Biochemist: Our target is the putative septation protein SpoVG, perhaps just one domain of it, and the binder is an antibody Fv. The site poses a mixed problem: arginines sit close to acidic side chains, a few greasy residues lie between them, and polar loops frame the patch. A binder has to match charge with charge, yet still bury something oily. What follows comes from modelling alone: the structures and the binding outcomes are plausible computations, not measurements. I number each chain straight through from its first residue, and HC and LC mark the binder's chains.

Target sequence: MEVTDVRLRRVNTDGRMRAIASITLDHEFVVHDIRVIDGNNGLFVAMPSKRTPDGEFRDITHPINSSTRGKIQDAVLNEYHRLGDTEALEFEEAGAS
Starting binder, HC then LC: VH: QVQLVQSGAEVKKPGSSVKVSCKASGGRIYELIISWVRQAPGQGLEWMGWIALFYGRKNYAQKFQGRVIITADESSNTAYMELNSLKSEDTAVYYCAKQARYYSERLLYVIFGPFDIWGQGTMVTVSS VL: DIVLTQTPLSLPVSLGDQASISCRSSQSLLDDDDDNLLHWYLQKPGQSPKLLIYKVSNRASGVPDRFSGSGSGTDFTLKISRVEAEDLGVYFCSQVDDDSLVTFGAGTKLELK

Predicted complex (target, then binder):
Amino acid sequence: MEVTDVRLRRVNTDGRMRAIASITLDHEFVVHDIRVIDGNNGLFVAMPSKRTPDGEFRDITHPINSSTRGKIQDAVLNEYHRLGDTEALEFEEAGAS
Amino acid sequence: QVQLVQSGAEVKKPGSSVKVSCKASGGRIYELIISWVRQAPGQGLEWMGWIALFYGRKNYAQKFQGRVIITADESSNTAYMELNSLKSEDTAVYYCAKQARYYSERLLYVIFGPFDIWGQGTMVTVSS
Amino acid sequence: DIVLTQTPLSLPVSLGDQASISCRSSQSLLDDDDDNLLHWYLQKPGQSPKLLIYKVSNRASGVPDRFSGSGSGTDFTLKISRVEAEDLGVYFCSQVDDDSLVTFGAGTKLELK
Repeated sequence: MEVTDVRLRRVNTDGRMRAIASITLDHEFVVHDIRVIDGNNGLFVAMPSKRTPDGEFRDITHPINSSTRGKIQDAVLNEYHRLGDTEALEFEEAGAS
Repeated sequence: QVQLVQSGAEVKKPGSSVKVSCKASGGRIYELIISWVRQAPGQGLEWMGWIALFYGRKNYAQKFQGRVIITADESSNTAYMELNSLKSEDTAVYYCAKQARYYSERLLYVIFGPFDIWGQGTMVTVSS
Repeated sequence: DIVLTQTPLSLPVSLGDQASISCRSSQSLLDDDDDNLLHWYLQKPGQSPKLLIYKVSNRASGVPDRFSGSGSGTDFTLKISRVEAEDLGVYFCSQVDDDSLVTFGAGTKLELK
């Protein structure tokens, strides 16, 4: 199983959420509402969750092993950093002109 | 019911390393939040760190950052704690423990709860 | 980091006494969700710690109703209405912060006079 696309929007909030992402698996399946969270020990990726009828939140779409978890997290965080670098380069070019 | 069984007691020399194992049963290590807590003789409890494979996260107490490595192996259903550059002050019983989890609506992610299941402990003695 | 200060460090009792143990946090543990992540453990001699009370006042499975927890913010109390011999040992409070970092109090030894 491969992550074949990541679409990510950076967010500027007072909370710890830094981005919302969607991933495409094997060119065939999309998972929405993946979040990038800024923890004290670095960024991590939270899977989609919702409140269940019993009042608890649970991840509703998630990897079932570490290999798949790692593929998704790496793909999302790599795109997060790439987008930040692109924004930084665009800002520098605008300032130079 | 989840159960945690740890490896046996170890005697180590200063400067060496120790790797303690914590085998889970009744649940998959992938889905468990496993912490390591130590207790020097006659002393209190000291949290060392946790690993939570389900969330792709691990964290260490600042005191142990750089000396402790916490890992987990899904195929053997076992968590490990390795402590490097041992000193006599590292003589302690080392526990693994499972944490509960809670979702924080304020933080918009899961935070971990109490240690609801504990291993039997592993005595590590560091002496020349 | 959040520091938990337990008092007393040693609590001598007679069987049947009421016992009260304090845990004070260096920072408020109250959040907007009203979830205080303050927990209590009992460690009997020669045993692993066991969860006693979670989230301030909820008894863990199998814990007798003579144990109760209370408090909010920075000040928390564990009470034992009538101490029994099986209650002797060291009591620890702990907290879990927003990054799931954990700290423990130094412990309170409940022992016979």

Biochemist: The starting Fv is our first template. What happens with two replacements in CDR-H2, F to L at HC position 54 and N to D at HC position 59?

Structural biologist: This mutant is a much poorer predicted binder, so the template stays. There, HC F54 rests against target D59 and H62 while its backbone H-bonds to R69, and HC N59 H-bonds to N41. For the mutant the model settles on no pose it trusts, so the new contacts can't be read and neither replacement can be singled out.

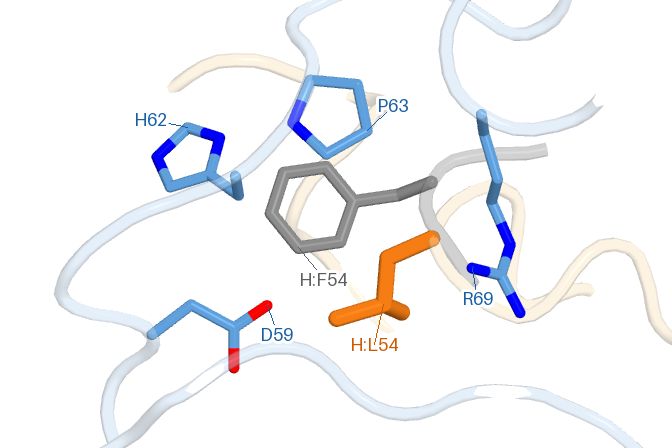
Close-up of F to L at HC position 54, with the old side chain in gray, the new one in orange and target residues D59, H62, P63 and R69 in blue. These views use one predicted model apiece and draw its polar contacts as dashes; a bond that most other predictions lack is treated as absent in the text.

Biochemist: Next, three together: Y to I at HC position 103 and Y to D at HC position 109, both in CDR-H3, plus D to Y at LC position 99 in CDR-L3.

Structural biologist: Again a much poorer predicted binder, and the template is unchanged. It has HC Y103 against F57, HC Y109 H-bonded to R16 and lying over R16, I37 and F44, and LC D99 in a salt bridge with R16 and H-bonded to N40. The mutant has no reliable pose. Losing the LC acid beside R16 may hurt, but the three changes can't be separated.

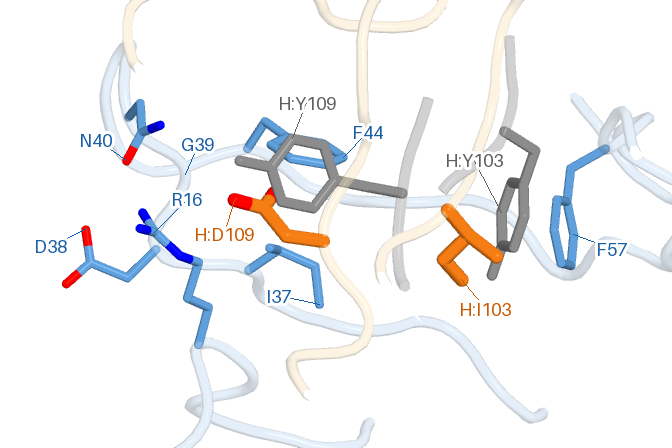
Close-up of Y to I at HC position 103 and Y to D at HC position 109, with target residues R16, I37, D38, G39, N40, F44 and F57.

Biochemist: Back to HC position 54, now F to Y, together with L to G at HC position 108 in CDR-H3.

Structural biologist: That mutant is a better predicted binder and becomes the template, carrying Y54 and G108. HC Y54 still lies against D59 and H62 and adds an H-bond to D59, though the backbone bond to R69 goes. G108 keeps the backbone H-bond to R35 that L108 made. HC N59 loses its bond to N41. The tyrosine hydroxyl, a polar partner for D59, is a likely contributor, but the glycine came with it.

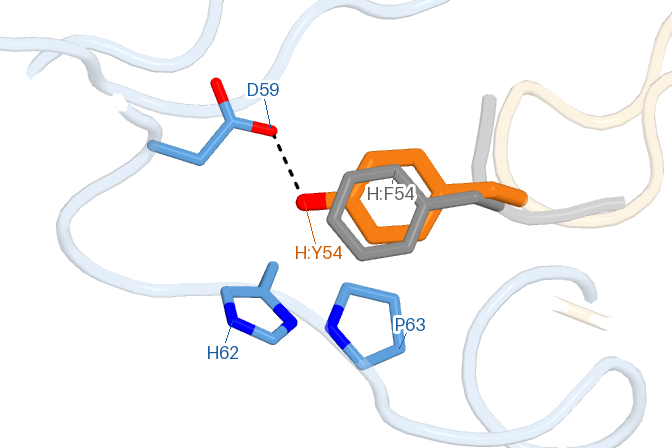
Close-up of F to Y at HC position 54, with target residues D59, H62 and P63.

Biochemist: What about Y to F at HC position 30 in CDR-H1, with L to A at HC position 53 in CDR-H2?

Structural biologist: It is a much poorer predicted binder, and both replacements are dropped. HC Y30 H-bonds to the backbone of P63 and covers P63, I64, N65 and S66. F30 covers the same residues and reaches R69, but without a hydroxyl it loses the H-bond. L53 only grazes S66 and R69, whereas A53 gains a backbone H-bond to R69. Nearby, Y55 and K58 lose backbone H-bonds to R69 and N41. The missing hydroxyl may matter, though it seems a small cause for so large a drop.

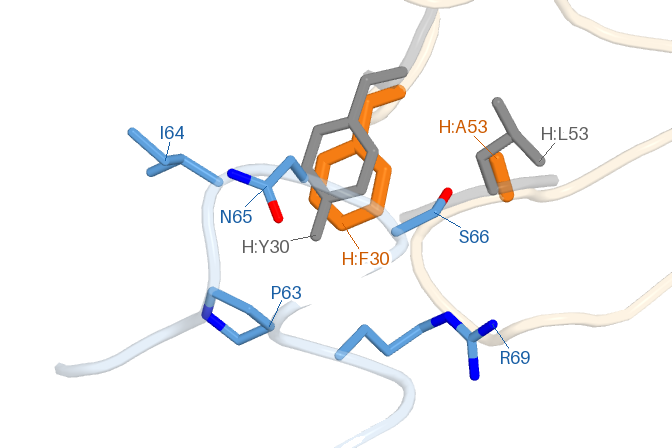
Close-up of Y to F at HC position 30 and L to A at HC position 53, with target residues P63, I64, N65, S66 and R69.

Biochemist: And L to S at HC position 53 with Y to V at HC position 109?

Structural biologist: A poorer predicted binder, so the template holds. S53 grazes S66 and R69 just as L53 does. At 109, the tyrosine's H-bond to R16 and its cover over R16 and F44 disappear, and V109 touches only I37. Valine is smaller and has no polar group to offer R16, which probably accounts for part of the loss.

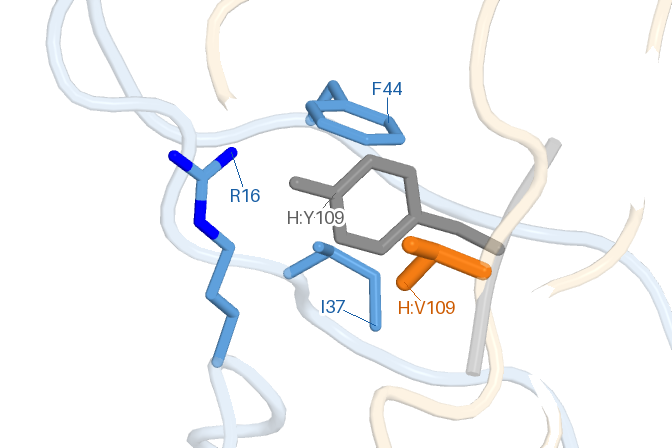
Close-up of Y to V at HC position 109, with target residues R16, I37 and F44.

Biochemist: Now Y to N at HC position 54, Y to R at HC position 109 and D to F at LC position 99.

Structural biologist: This one is a much poorer predicted binder; nothing is carried forward. The template's Y54 bond to D59, its Y109 contacts with R16, I37 and F44, and its LC D99 contacts with R16 and N40 are all put at risk, and the model finds no trustworthy pose. One suspicion is charge: R109 brings a positive side chain towards R16 while LC F99 removes a negative one.

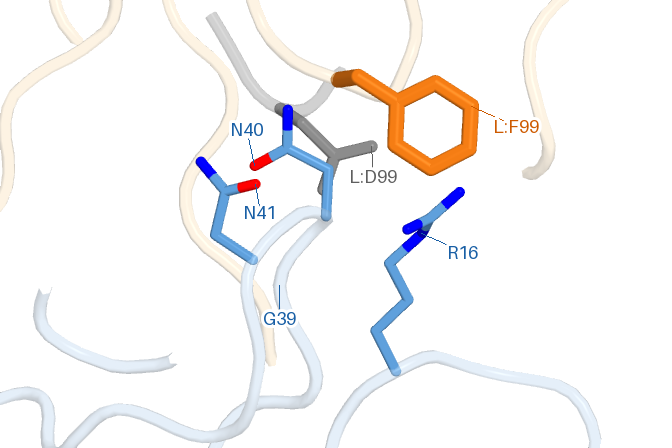
Close-up of D to F at LC position 99, with target residues R16, G39, N40 and N41.

Biochemist: Consider Y to I at HC position 55 and R to Q at HC position 57, both in CDR-H2, plus D to E at LC position 98.

Structural biologist: The mutant is a much poorer predicted binder, and the template stays. The binder shifts on the target. I55 leans on F44 but loses the backbone H-bond to R69, Q57 still covers F44 as R57 does, and LC E98 gives up even D98's light touch on R16. HC Y30 loses its H-bond to P63 and its contact with I64 and S66. HC K98 gains a salt bridge with E56, so the contacts don't fully explain the size of the fall.

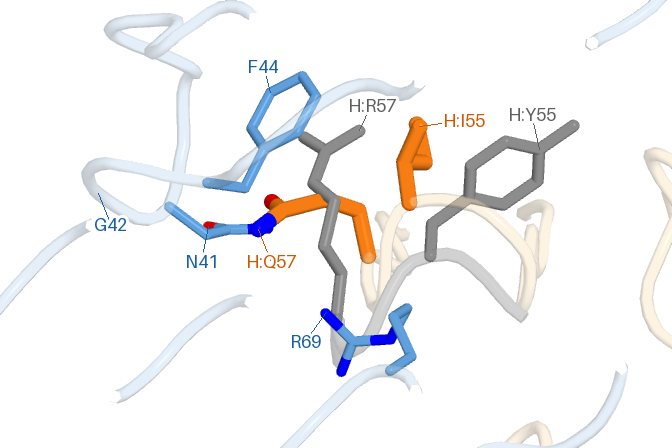
Close-up of Y to I at HC position 55 and R to Q at HC position 57, with target residues N41, G42, F44 and R69.

Biochemist: The same Y to I at HC position 55, but with R to P at HC position 28 and I to T at HC position 33, both in CDR-H1?

Structural biologist: Also a much poorer predicted binder, with no change of template. R28 H-bonds to the backbone of I64; P28 has no such side chain and touches nothing steadily. Position 33 is idle either way. I55 adds contact with F44 and here keeps the backbone bond to R69. The pose moves, and Y30 again loses P63, I64 and S66 contacts. The lost arginine bond is a plausible part of the cause.

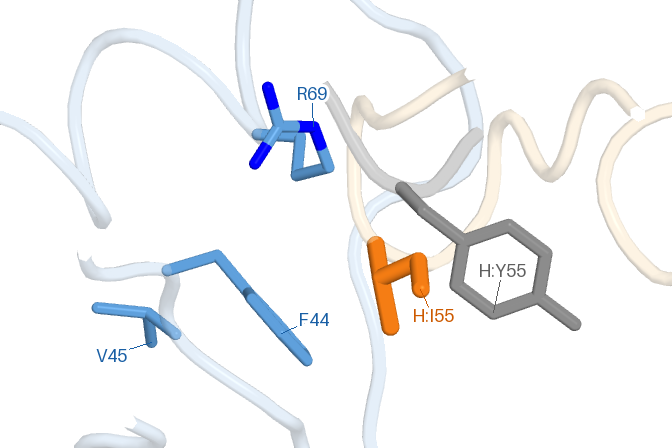
Close-up of Y to I at HC position 55, with target residues F44, V45 and R69.

Biochemist: Suppose CDR-H3 takes two acids, Y to E at HC position 103 and Y to E at HC position 109.

Structural biologist: It is a much poorer predicted binder, so both tyrosines remain. In the template, Y103 H-bonds to R35 and lies on F57. E103 sits against E56 and R58 instead. E109 forms a salt bridge with R16 but abandons I37 and F44. The pose shifts, and HC E105 loses its salt bridge with R51. An acid pressed against E56 is probably unfavorable, and the new salt bridge doesn't make up the difference.

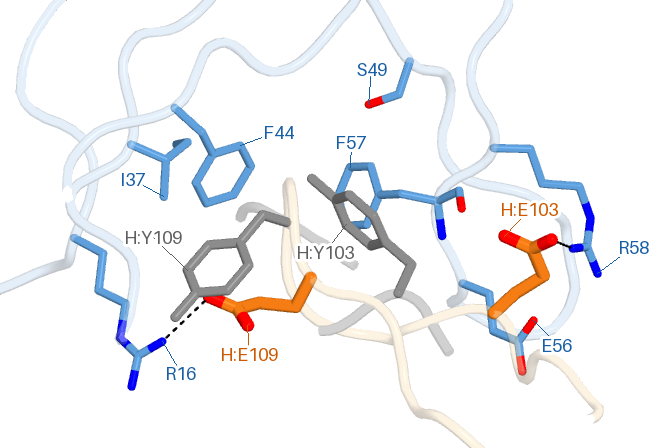
Close-up of Y to E at HC positions 103 and 109, with target residues R16, I37, F44, S49, E56, F57 and R58.

Biochemist: Next, Y to N at HC position 54 with L to I at HC position 107 in CDR-H3.

Structural biologist: Another much poorer predicted binder, and the template is kept. N54 merely skims D59 and R69, without the tyrosine's H-bond to D59. I107 does gain contact with R16, including a backbone-to-backbone H-bond. But the pose shifts, R28 and Y30 lose their H-bonds to I64 and P63, and HC D116 ends up near E56. Those two like charges probably repel.

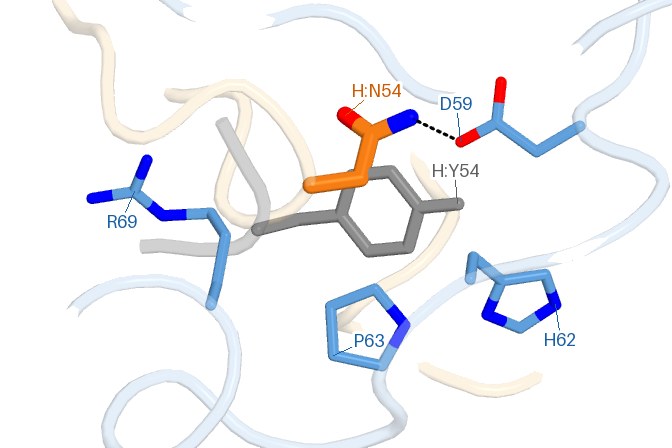
Close-up of Y to N at HC position 54, with target residues D59, H62, P63 and R69.

Biochemist: Then larger aromatics in CDR-H3: Y to W at HC position 103 and L to Y at HC position 107.

Structural biologist: The result is a poorer predicted binder, and the template stands. W103 keeps F57 and adds S49, but loses the H-bond to R35. Y107 covers G15 and R16, where L107 makes no steady contact. More surface is touched, yet the prediction drops; the lost polar link to R35 is one possible reason.

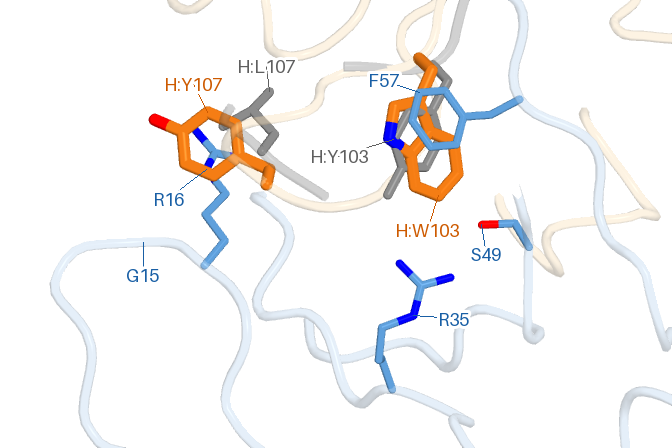
Close-up of Y to W at HC position 103 and L to Y at HC position 107, with target residues G15, R16, R35, S49 and F57.

Biochemist: Now Y to F at HC position 54, G to D at HC position 108 and F to P at HC position 112.

Structural biologist: A poorer predicted binder, so none of the three is adopted. F54 loses the bond to D59 and just skims R69. D108 gives up the backbone H-bond to R35 and sits on M17, and position 112 is silent before and after. The pose shifts: Y55 gains F44 and A46, while R28 and Y30 lose their H-bonds. Removing the hydroxyl that meets D59 may contribute.

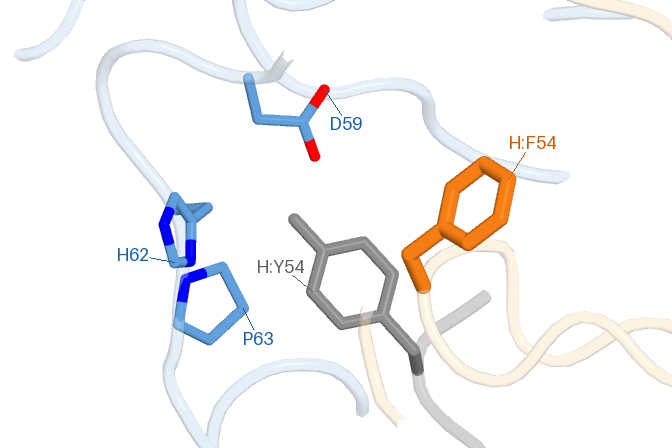
Close-up of Y to F at HC position 54, with target residues D59, H62 and P63.

Biochemist: What do Y to P at HC position 54, V to P at HC position 110 and D to Q at HC position 116 do?

Structural biologist: Together they give a better predicted binder, and all three enter the template. P54 only grazes V45, D59 and R69, so Y54's bond to D59 is gone. P110 now covers I37 and F44, and Q116 H-bonds to E56, where V110 and D116 make no steady contact. In the shifted pose, HC E31 forms a salt bridge with R58 and Y55 rests on F44 and A46, although R28 and Y30 lose H-bonds. Swapping an acid for a neutral side chain near E56 probably helps, but the three aren't separated.

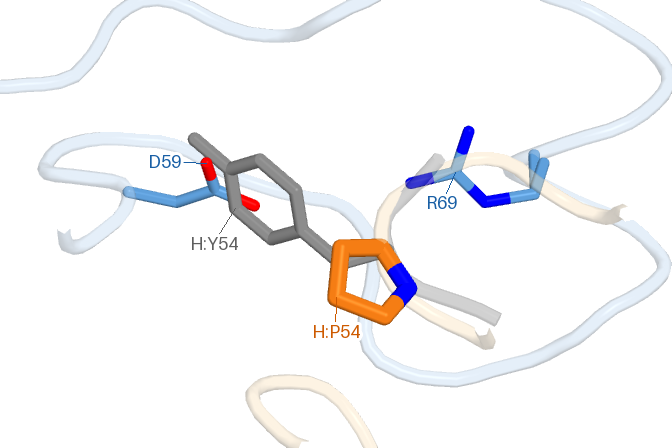
Close-up of Y to P at HC position 54, the old binder laid onto the new pose, with target residues D59 and R69.

Biochemist: From this template, E to H at HC position 31 and P to A at HC position 54?

Structural biologist: About an equal predicted binder, so the template doesn't change. H31 trades the salt bridge with R58 for contact with R58 and D59. A54 makes a backbone H-bond to R69, and Y30 picks up D59. Against that, HC E74 loses its H-bond to S66 and A100 its contact with E56. Gains and losses seem to cancel.

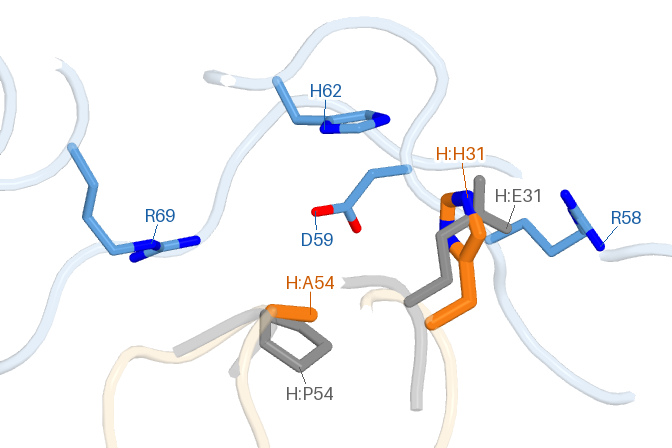
Close-up of E to H at HC position 31 and P to A at HC position 54, with target residues R58, D59, H62 and R69.

Biochemist: Y to I at HC position 55 once more, with G to D at HC position 108?

Structural biologist: A poorer predicted binder; Y55 and G108 stay. I55 holds F44 and gains a backbone H-bond to R69 but loses A46. D108 settles on M17, where G108 only skims R16, M17 and I37. E105 regains its salt bridge with R51, while E74 loses its H-bond to S66. The smaller, non-aromatic isoleucine may cover the greasy patch less well.

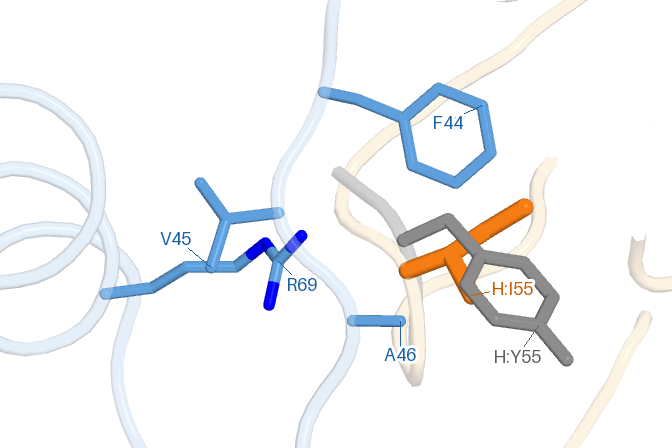
Close-up of Y to I at HC position 55, with target residues F44, V45, A46 and R69.

Biochemist: How about L to Y at HC position 32 in CDR-H1 and G to L at HC position 56 in CDR-H2?

Structural biologist: This mutant is a better predicted binder, and both replacements join the template. L56 covers S66 and R69, where G56 only grazes R69. Position 32 has no steady target contact with either residue. HC K98 loses its salt bridge with E56. The extra surface from L56 is the likelier source of the gain, though Y32 may act indirectly.

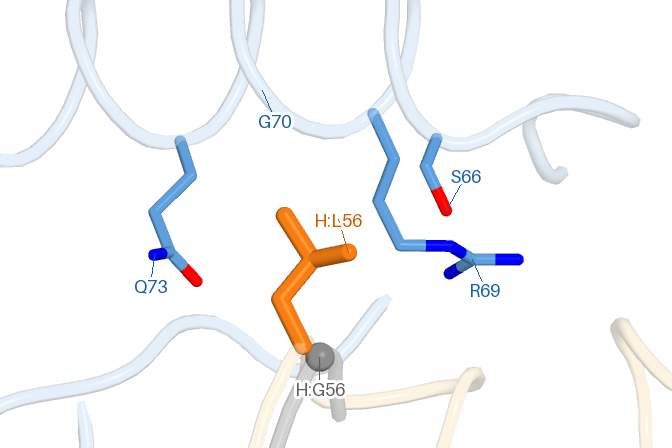
Close-up of G to L at HC position 56, with target residues S66, R69, G70 and Q73.

Biochemist: And Y to A at HC position 30 with A to T at HC position 100 in CDR-H3?

Structural biologist: It is a poorer predicted binder, and the template survives. Y30 rests on H62 and I64; A30 only skims R69. T100 stays against E56 just as A100 does. Losing the large aromatic ring is therefore the likelier cause.

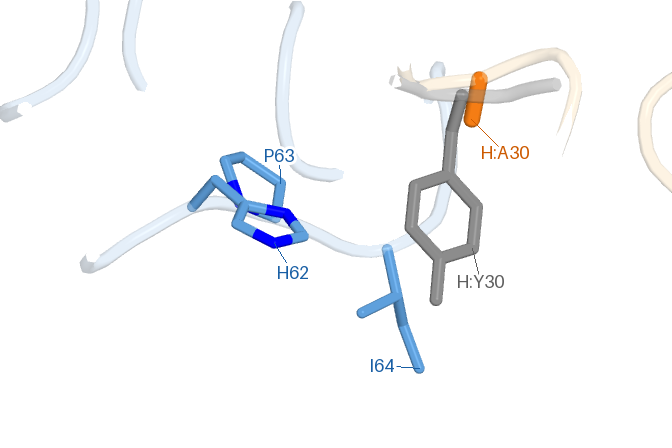
Close-up of Y to A at HC position 30, with target residues H62, P63 and I64.

Biochemist: So which design is the overall best?

Structural biologist: The template that carries Y32, P54, L56, G108, P110 and Q116 in HC, with LC as it began. It is a far better predicted binder than the starting Fv.

Final binder, HC then LC: VH: QVQLVQSGAEVKKPGSSVKVSCKASGGRIYEYIISWVRQAPGQGLEWMGWIALPYLRKNYAQKFQGRVIITADESSNTAYMELNSLKSEDTAVYYCAKQARYYSERLGYPIFGPFQIWGQGTMVTVSS VL: DIVLTQTPLSLPVSLGDQASISCRSSQSLLDDDDDNLLHWYLQKPGQSPKLLIYKVSNRASGVPDRFSGSGSGTDFTLKISRVEAEDLGVYFCSQVDDDSLVTFGAGTKLELK

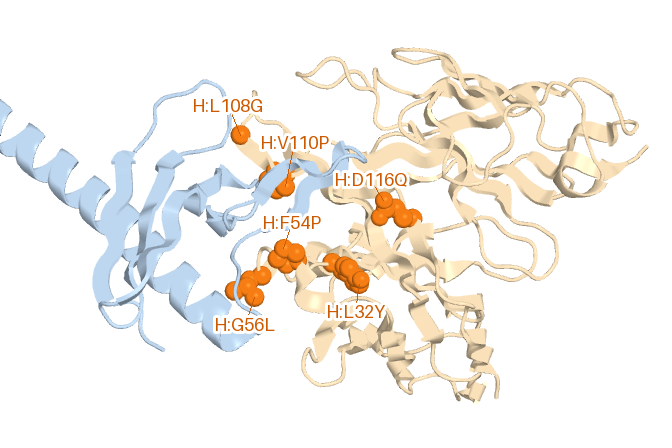
The whole final complex, target in pale blue and binder in pale orange, with side chains that differ from the start as orange spheres.

Biochemist: What does this target want from a binder?

Structural biologist: The predictions favor tyrosines at HC 30, 55, 103 and 109. They serve H62 and I64, F44 and A46, R35 and F57, and R16 respectively. Every replacement tried at these positions sits in a poorer mutant, always with company, so the pattern is suggestive rather than proven. At 109, neither acid, arginine nor valine does the tyrosine's job.

Biochemist: And the rest of the surface?

Structural biologist: Leucine at HC 56 suits S66 and R69, and proline at HC 110 suits I37 and F44. HC 54 is more forgiving: tyrosine and proline appear in improved mutants and alanine in an equal one, while leucine, asparagine and phenylalanine appear only in poorer ones. Glycine is the safer choice at HC 108, since aspartate there twice accompanies a loss.

Biochemist: And charge?

Structural biologist: Match it. The final model pairs HC E31 with R58, R101 with D59 and E105 with R35, and LC D99 H-bonds to N40. Both aromatic replacements at LC 99 fall in mutants without a reliable pose, so the acid is worth keeping. Near E56, avoid acids and favor a neutral polar group such as Q116. None of these lessons is fully isolated, so each is best tested as a single replacement.